Designing a nanobody against a winged helix DNA-binding protein

A binder at this site has to cover leucines and methionines on helical surfaces while accommodating the arginines and polar loop residues beside them. The target is a winged helix DNA-binding protein from Actinomycetes. All structures and effects on binding here are computed predictions, not measurements.

Target: MDELDPLIHAQARLRIMSTLAAIDADSSMSFPRLQEMLDMTAGNLSTHLRKLEDGAYVLVTKTHRGRTPVTYLELTTVGRRAFEDYMTGLRAMLGSASGTGTS

Starting nanobody: EVQLVESGGGVVQPGGSLRLSCAASGFTLSNYLMSWVRQAPGKGPEWVSSIIGVPGITLYADSVKGRFTISRDNSKNTLYLQMNSLRPEDTALYYCARDLFRGGGITFDVSSQGTLVTVSS

Computed backbone of the complex, before any changes:
Amino acid sequence: MDELDPLIHAQARLRIMSTLAAIDADSSMSFPRLQEMLDMTAGNLSTHLRKLEDGAYVLVTKTHRGRTPVTYLELTTVGRRAFEDYMTGLRAMLGSASGTGTS
Amino acid sequence: EVQLVESGGGVVQPGGSLRLSCAASGFTLSNYLMSWVRQAPGKGPEWVSSIIGVPGITLYADSVKGRFTISRDNSKNTLYLQMNSLRPEDTALYYCARDLFRGGGITFDVSSQGTLVTVSS
């Protein structure tokens, strides 16, 4: 039985991936909005986004709105597929793993 | 410390409804994969439903899809299972469980003691 993707199977990174997966493909979310939705510190969020960007699951776009710098985040095509595969694996494991804590 | 305490079980007629609650202490529910599991008399445990992420992504066993709804209230740190259109085969001890996010799979490290749901005339 295959294990769940370790880049996604972590508290913070799963929360990030699931939030970005909920928006339409080719859409993005600003860093402040993502931070608000996840209730994470900016440092914690940045650390995990860097891991996801390094794994090519998240695209980070740094740009400006007029003079104001803005950062946008979106799933890549590879990241979206990886998340879909993760969810399929998760459902399969939940169906087989129930009841481990009972004697 | 870390605890899960469930409530809301009881006896109900077929076609009826119940709402189970699972109050968490010592951790924040929305940071974990949370599940409802049931164990019918003389049977092994059966996974029922899970919620994970923000916003919450829900998963259901085929046997309960369309009848049960998992939810959580983050302000009360409480997990819920709304059970509608109950059938005699839904009779079981229901408990909630937390996944630890360890290894490459699912590991329930904390569970509640369980609340009995009986569906009978």

Numbering is sequential along each chain, not an antibody scheme, and edits are always to the binder. Initially, binder L33, W47, I52, I57, L59 and I106 cover a hydrophobic patch that includes target L14, M87, L90 and L94. Binder F101 lies against target H9, A10, Q11 and L14, while binder N31 and D62 engage target R15 and R91, respectively.

The first design combines Y32H and G103T, which seem to hurt predicted binding. Either residue at 32 only grazes target Q11, and T103 adds a backbone hydrogen bond to target H9. The cost may lie elsewhere, as binder V54 loses its backbone bond to target T19 and binder I57 leaves target F83.

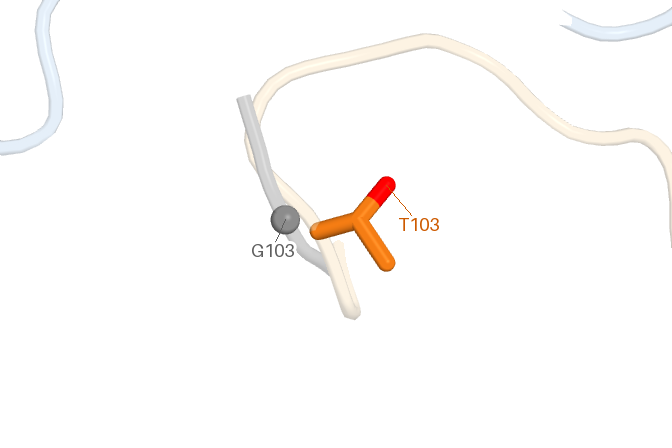
G103T, with the old side chain gray and the new orange; target residues, blue in other close-ups, are too distant to draw. In every panel, a dashed line is a polar contact in that particular model; the text goes by what most predictions agree on, which may be fewer bonds.

In the S30T and L33I mutant, predicted binding is enhanced. In CDR1, T30 gains a backbone hydrogen bond to target R15, and I33 reaches target L14 while retaining L90. Isoleucine's branching may fit better between these leucines, though neither edit is isolated here. Both are carried forward in the running best.

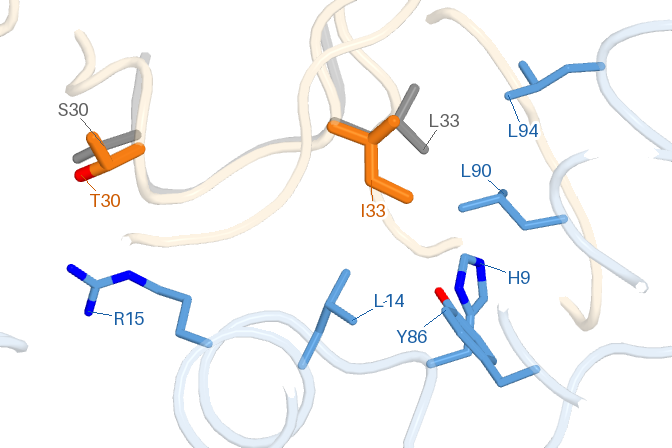
L33I and S30T with target L14, R15 and L90.

Here N31D lowers predicted binding. Aspartate turns a hydrogen bond with target R15 into a salt bridge, but binder V54 loses its packing against target R15 and L38. The charge pair may not repay that loss and the cost of shedding water.

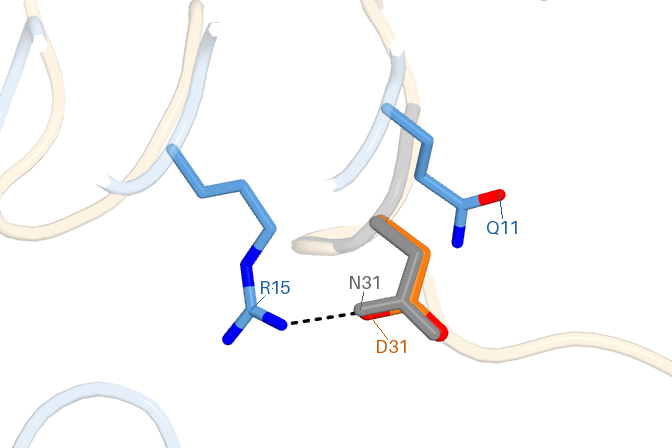
N31D with target Q11 and R15.

Predicted affinity after G53L and V110T stands below that of the running best. Neither new side chain holds a target contact, and binder V54 and P55 lose packing. Replacing the flexible glycine may distort CDR2, although the framework edit could also contribute.

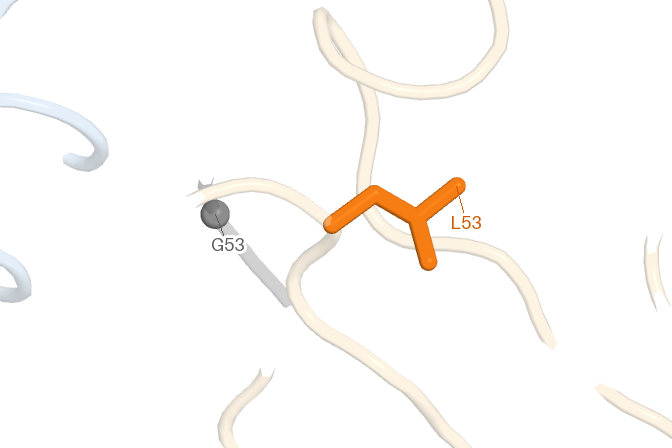
G53L, with the old binder laid onto the new pose and no target residue near enough to draw.

The computed affinity of the F101L and R102S variant, set against the running best, comes out about even. Leucine keeps the ring's contacts with target H9, Q11 and L14, dropping A10, and position 102 is peripheral either way. A smaller hydrophobe appears adequate at 101, but neither edit is kept.

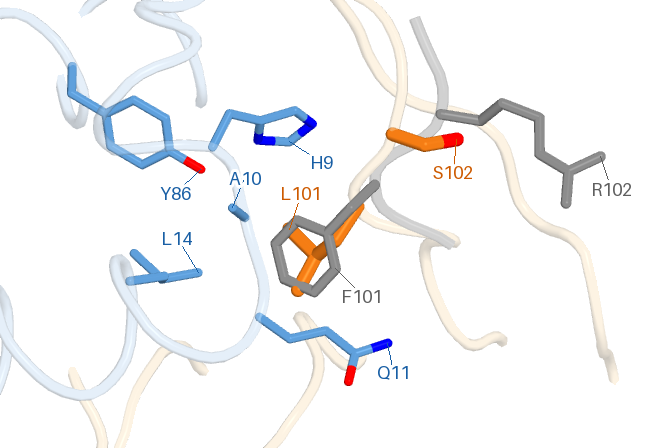
F101L and R102S with target H9, A10, Q11 and L14.

Together, D99Y and F108I seem to help predicted binding. In CDR3, an aspartate that only brushed target H9 becomes a tyrosine resting on target L94, plausibly a better partner for that nonpolar surface. Position 108 gives up its faint target contacts. Both edits join the running best.

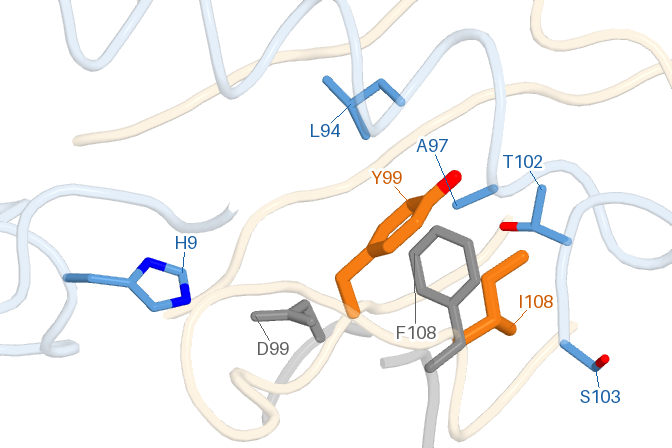
F108I and D99Y with target H9, L94 and A97.

In the I57Y and F101G mutant, modelled binding is diminished. Y57 retains isoleucine's packing and adds hydrogen bonds to the backbone of target S18 and A22. Glycine, however, surrenders all the packing of binder F101, which probably outweighs those gains.

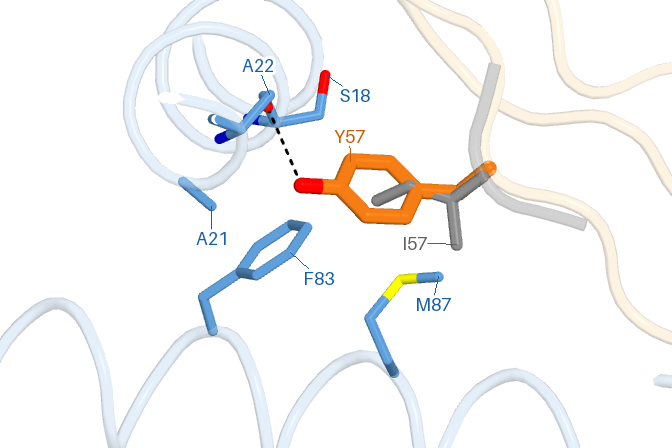
I57Y with target S18, A22, F83 and M87.

Here V54I and I108F lower predicted binding sharply. Valine sat against target L38, whereas the larger isoleucine only skims it, and the restored F108 makes just glancing contacts. Binder L59 also slips off target R91. Either edit could be responsible.

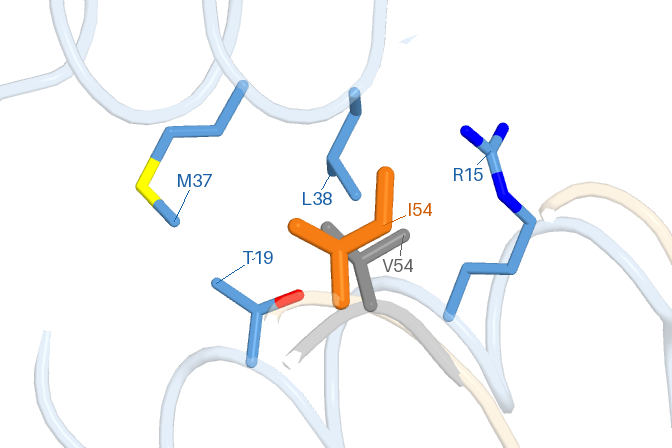
V54I with target R15, M37 and L38.

Expected affinity after S35A and L59G stands far below that of the running best. Position 35 loses only a marginal contact with target L94. Removing L59 uncovers target M87 and R91, and binder D62 loses its salt bridge, suggesting that the leucine helps hold that arginine in place.

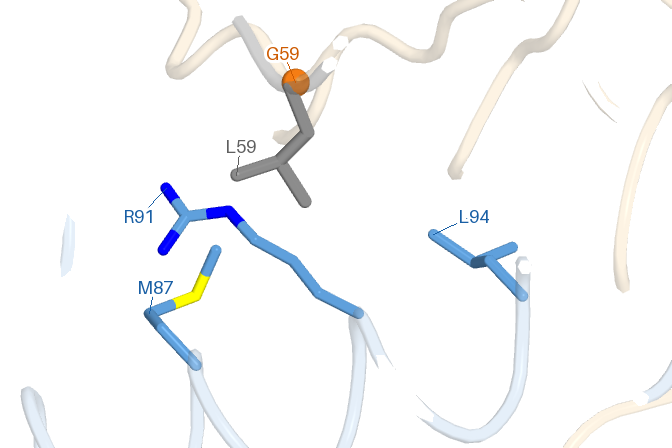
L59G with target M87, R91 and L94.

The predicted affinity of the Y99D variant comes out far behind the running best. Aspartate abandons target L94 and again hovers near H9. This lone reversion shows that the tyrosine matters in its own right, probably by covering a leucine that a carboxylate suits poorly.

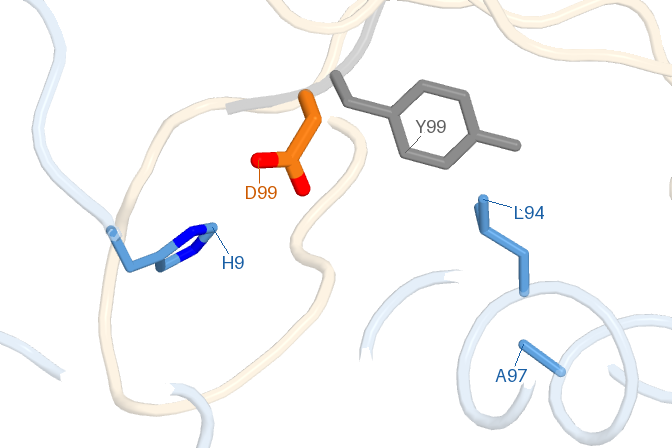
Y99D with target H9, L94 and A97.

P55A seems to help predicted binding. Proline rested on target A22, while alanine sits only loosely near S18, T19 and A22. The contacts do not explain the gain, though freeing the CDR2 backbone from proline's ring is one possibility. A55 is carried forward.

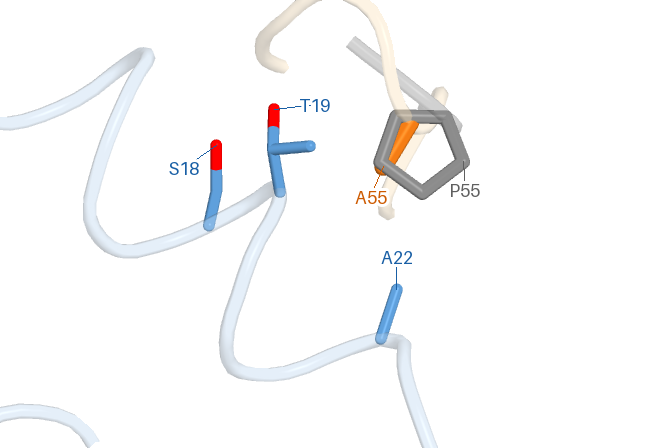
P55A with target S18, T19 and A22.

In the N31E and I106Y mutant, computed binding is greatly diminished. E31 loses the hydrogen bond to target R15. Y106 reaches target L4, H9 and Y86 but leaves L94, and binder G104 loses its backbone pairing with target L4. The bulky ring may displace that loop.

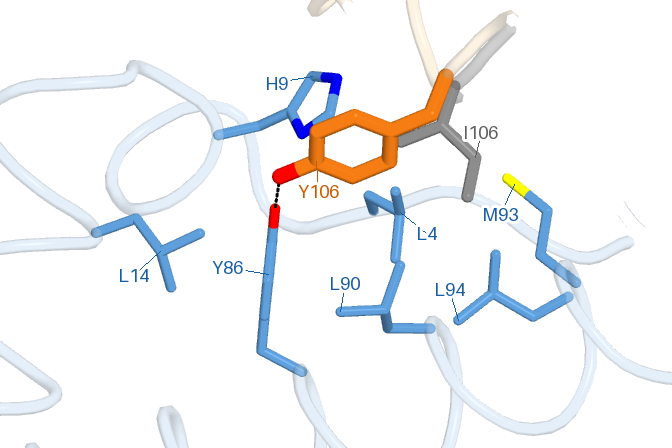
I106Y with target L4, H9, Y86, L90 and L94.

Here I52W and A55M lower modelled binding greatly. Both touch more of the target: W52 adds S18, M87 and L90 to its L14 contact, and M55 settles against T19, A22 and M37. Yet binder T30 and N31 lose their bonds to target R15, and binder I33 leaves target L14, as though a bulkier CDR2 pries CDR1 away.

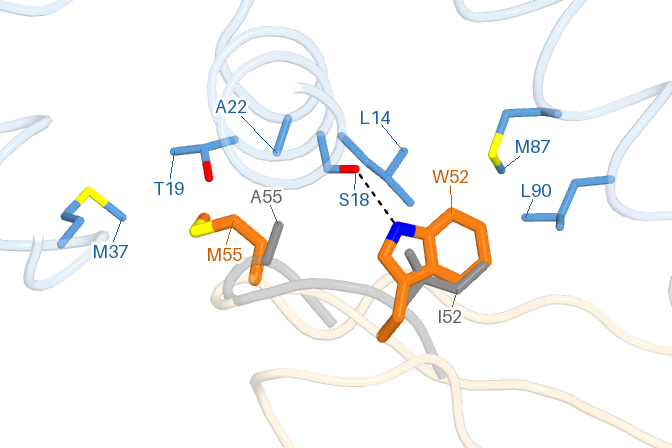
I52W and A55M with target L14, S18, T19, A22, M37, M87 and L90.

Predicted affinity after V54F and F101Y stands far below that of the running best. Both positions keep their partners, target M37 and L38 in the case of 54, while binder T30 loses its bond to target R15. Crowding or a poorly placed hydroxyl is possible, but the contacts hardly explain so large a drop.

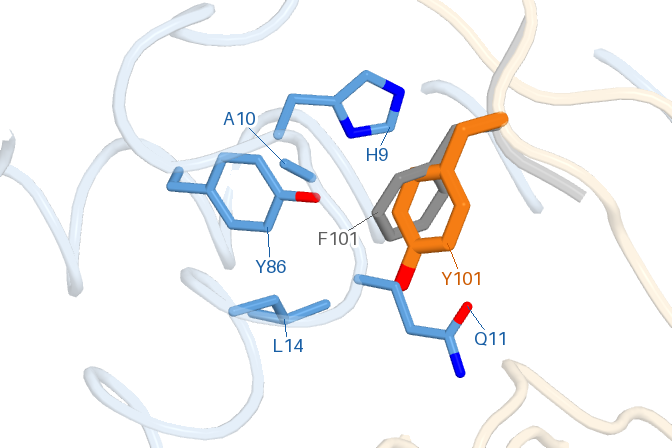
F101Y with target H9, A10, Q11 and L14.

The expected affinity of the I33Y and G104Y variant comes out far behind the running best. Y33 still meets target L14 and L90, but Y104 forfeits the backbone hydrogen bond to target L4, and binder I106 leaves target L90. Close backbone pairing may require glycine.

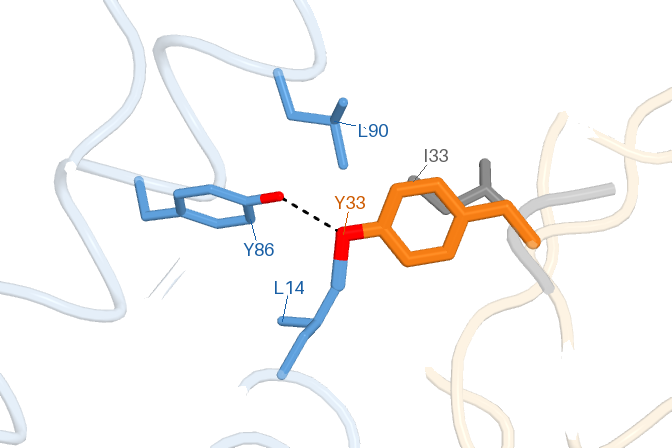
I33Y with target L14, Y86 and L90.

T30S with F101L seems to matter little for predicted binding. Serine loses the backbone bond to target R15, and leucine holds target H9 and A10 while releasing Q11 and L14. The lost contacts appear dispensable here, and the running best stays unchanged.

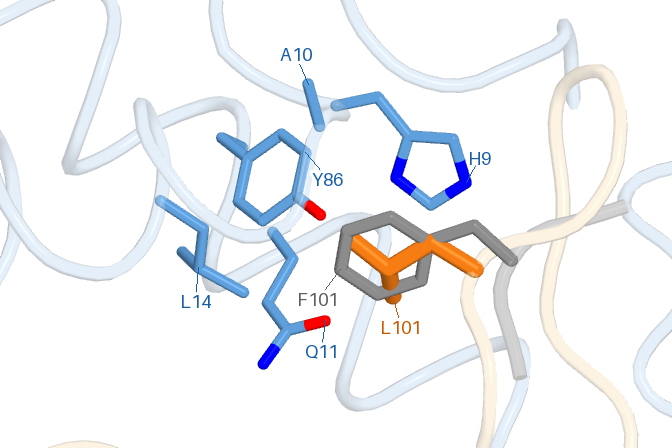
F101L with target H9, A10, Q11 and L14.

In the F101H and G104N mutant, predicted binding is diminished. Histidine hydrogen-bonds to target H9 but no longer reaches L14, and N104 trades the backbone bond to target L4 for contact with E3. Polarity at 101 and the loss of glycine are both plausible causes.

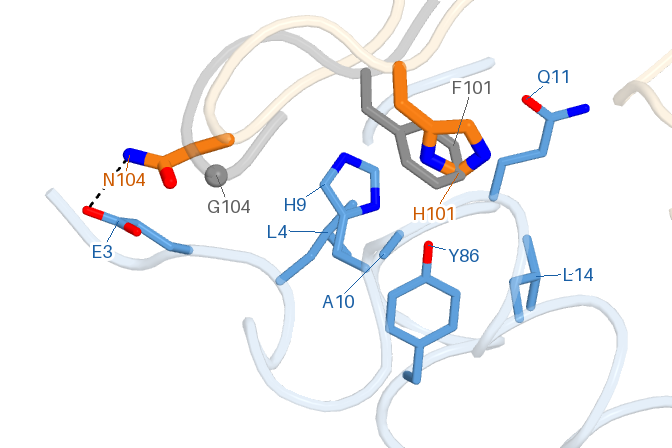
F101H and G104N with target E3, L4, H9 and L14.

The best design overall carries S30T, L33I, P55A, D99Y and F108I. It is predicted to bind far better than the start, with a confidently modelled interface.

Its sequence: EVQLVESGGGVVQPGGSLRLSCAASGFTLTNYIMSWVRQAPGKGPEWVSSIIGVAGITLYADSVKGRFTISRDNSKNTLYLQMNSLRPEDTALYYCARYLFRGGGITIDVSSQGTLVTVSS

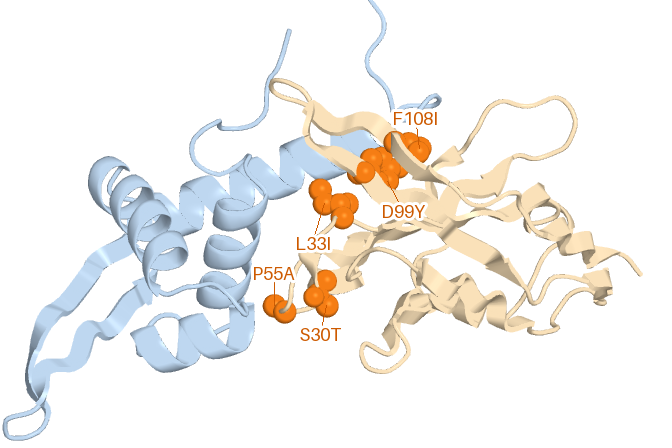
The final complex, target pale blue and binder pale orange, with side chains that differ from the start as orange spheres.

The predictions favor moderately sized hydrophobes on the target's helices: binder I33 and I52 at target L14, binder V54 at target M37 and L38, binder I57 at target F83, binder L59 at target M87 and R91, and binder I106 at target L90 and L94. The best isolated preferences in the binder are tyrosine over aspartate at 99, covering target L94 alongside binder W47, and alanine over proline at 55. Position 101 accepts phenylalanine or leucine. Around this core, the favored designs keep neutral binder N31 at target R15, binder D62 paired with target R91, and binder G104 against the backbone of target L4.

Although the evidence comes from paired edits, the predictions argue against stripping the side chain from binder 59 or 101, replacing the glycines at 53 or 104, or putting large aromatics at 33, 52, 54 or 106. At this site, extra contacts from a bigger side chain often come at the expense of those the neighbouring residues already make.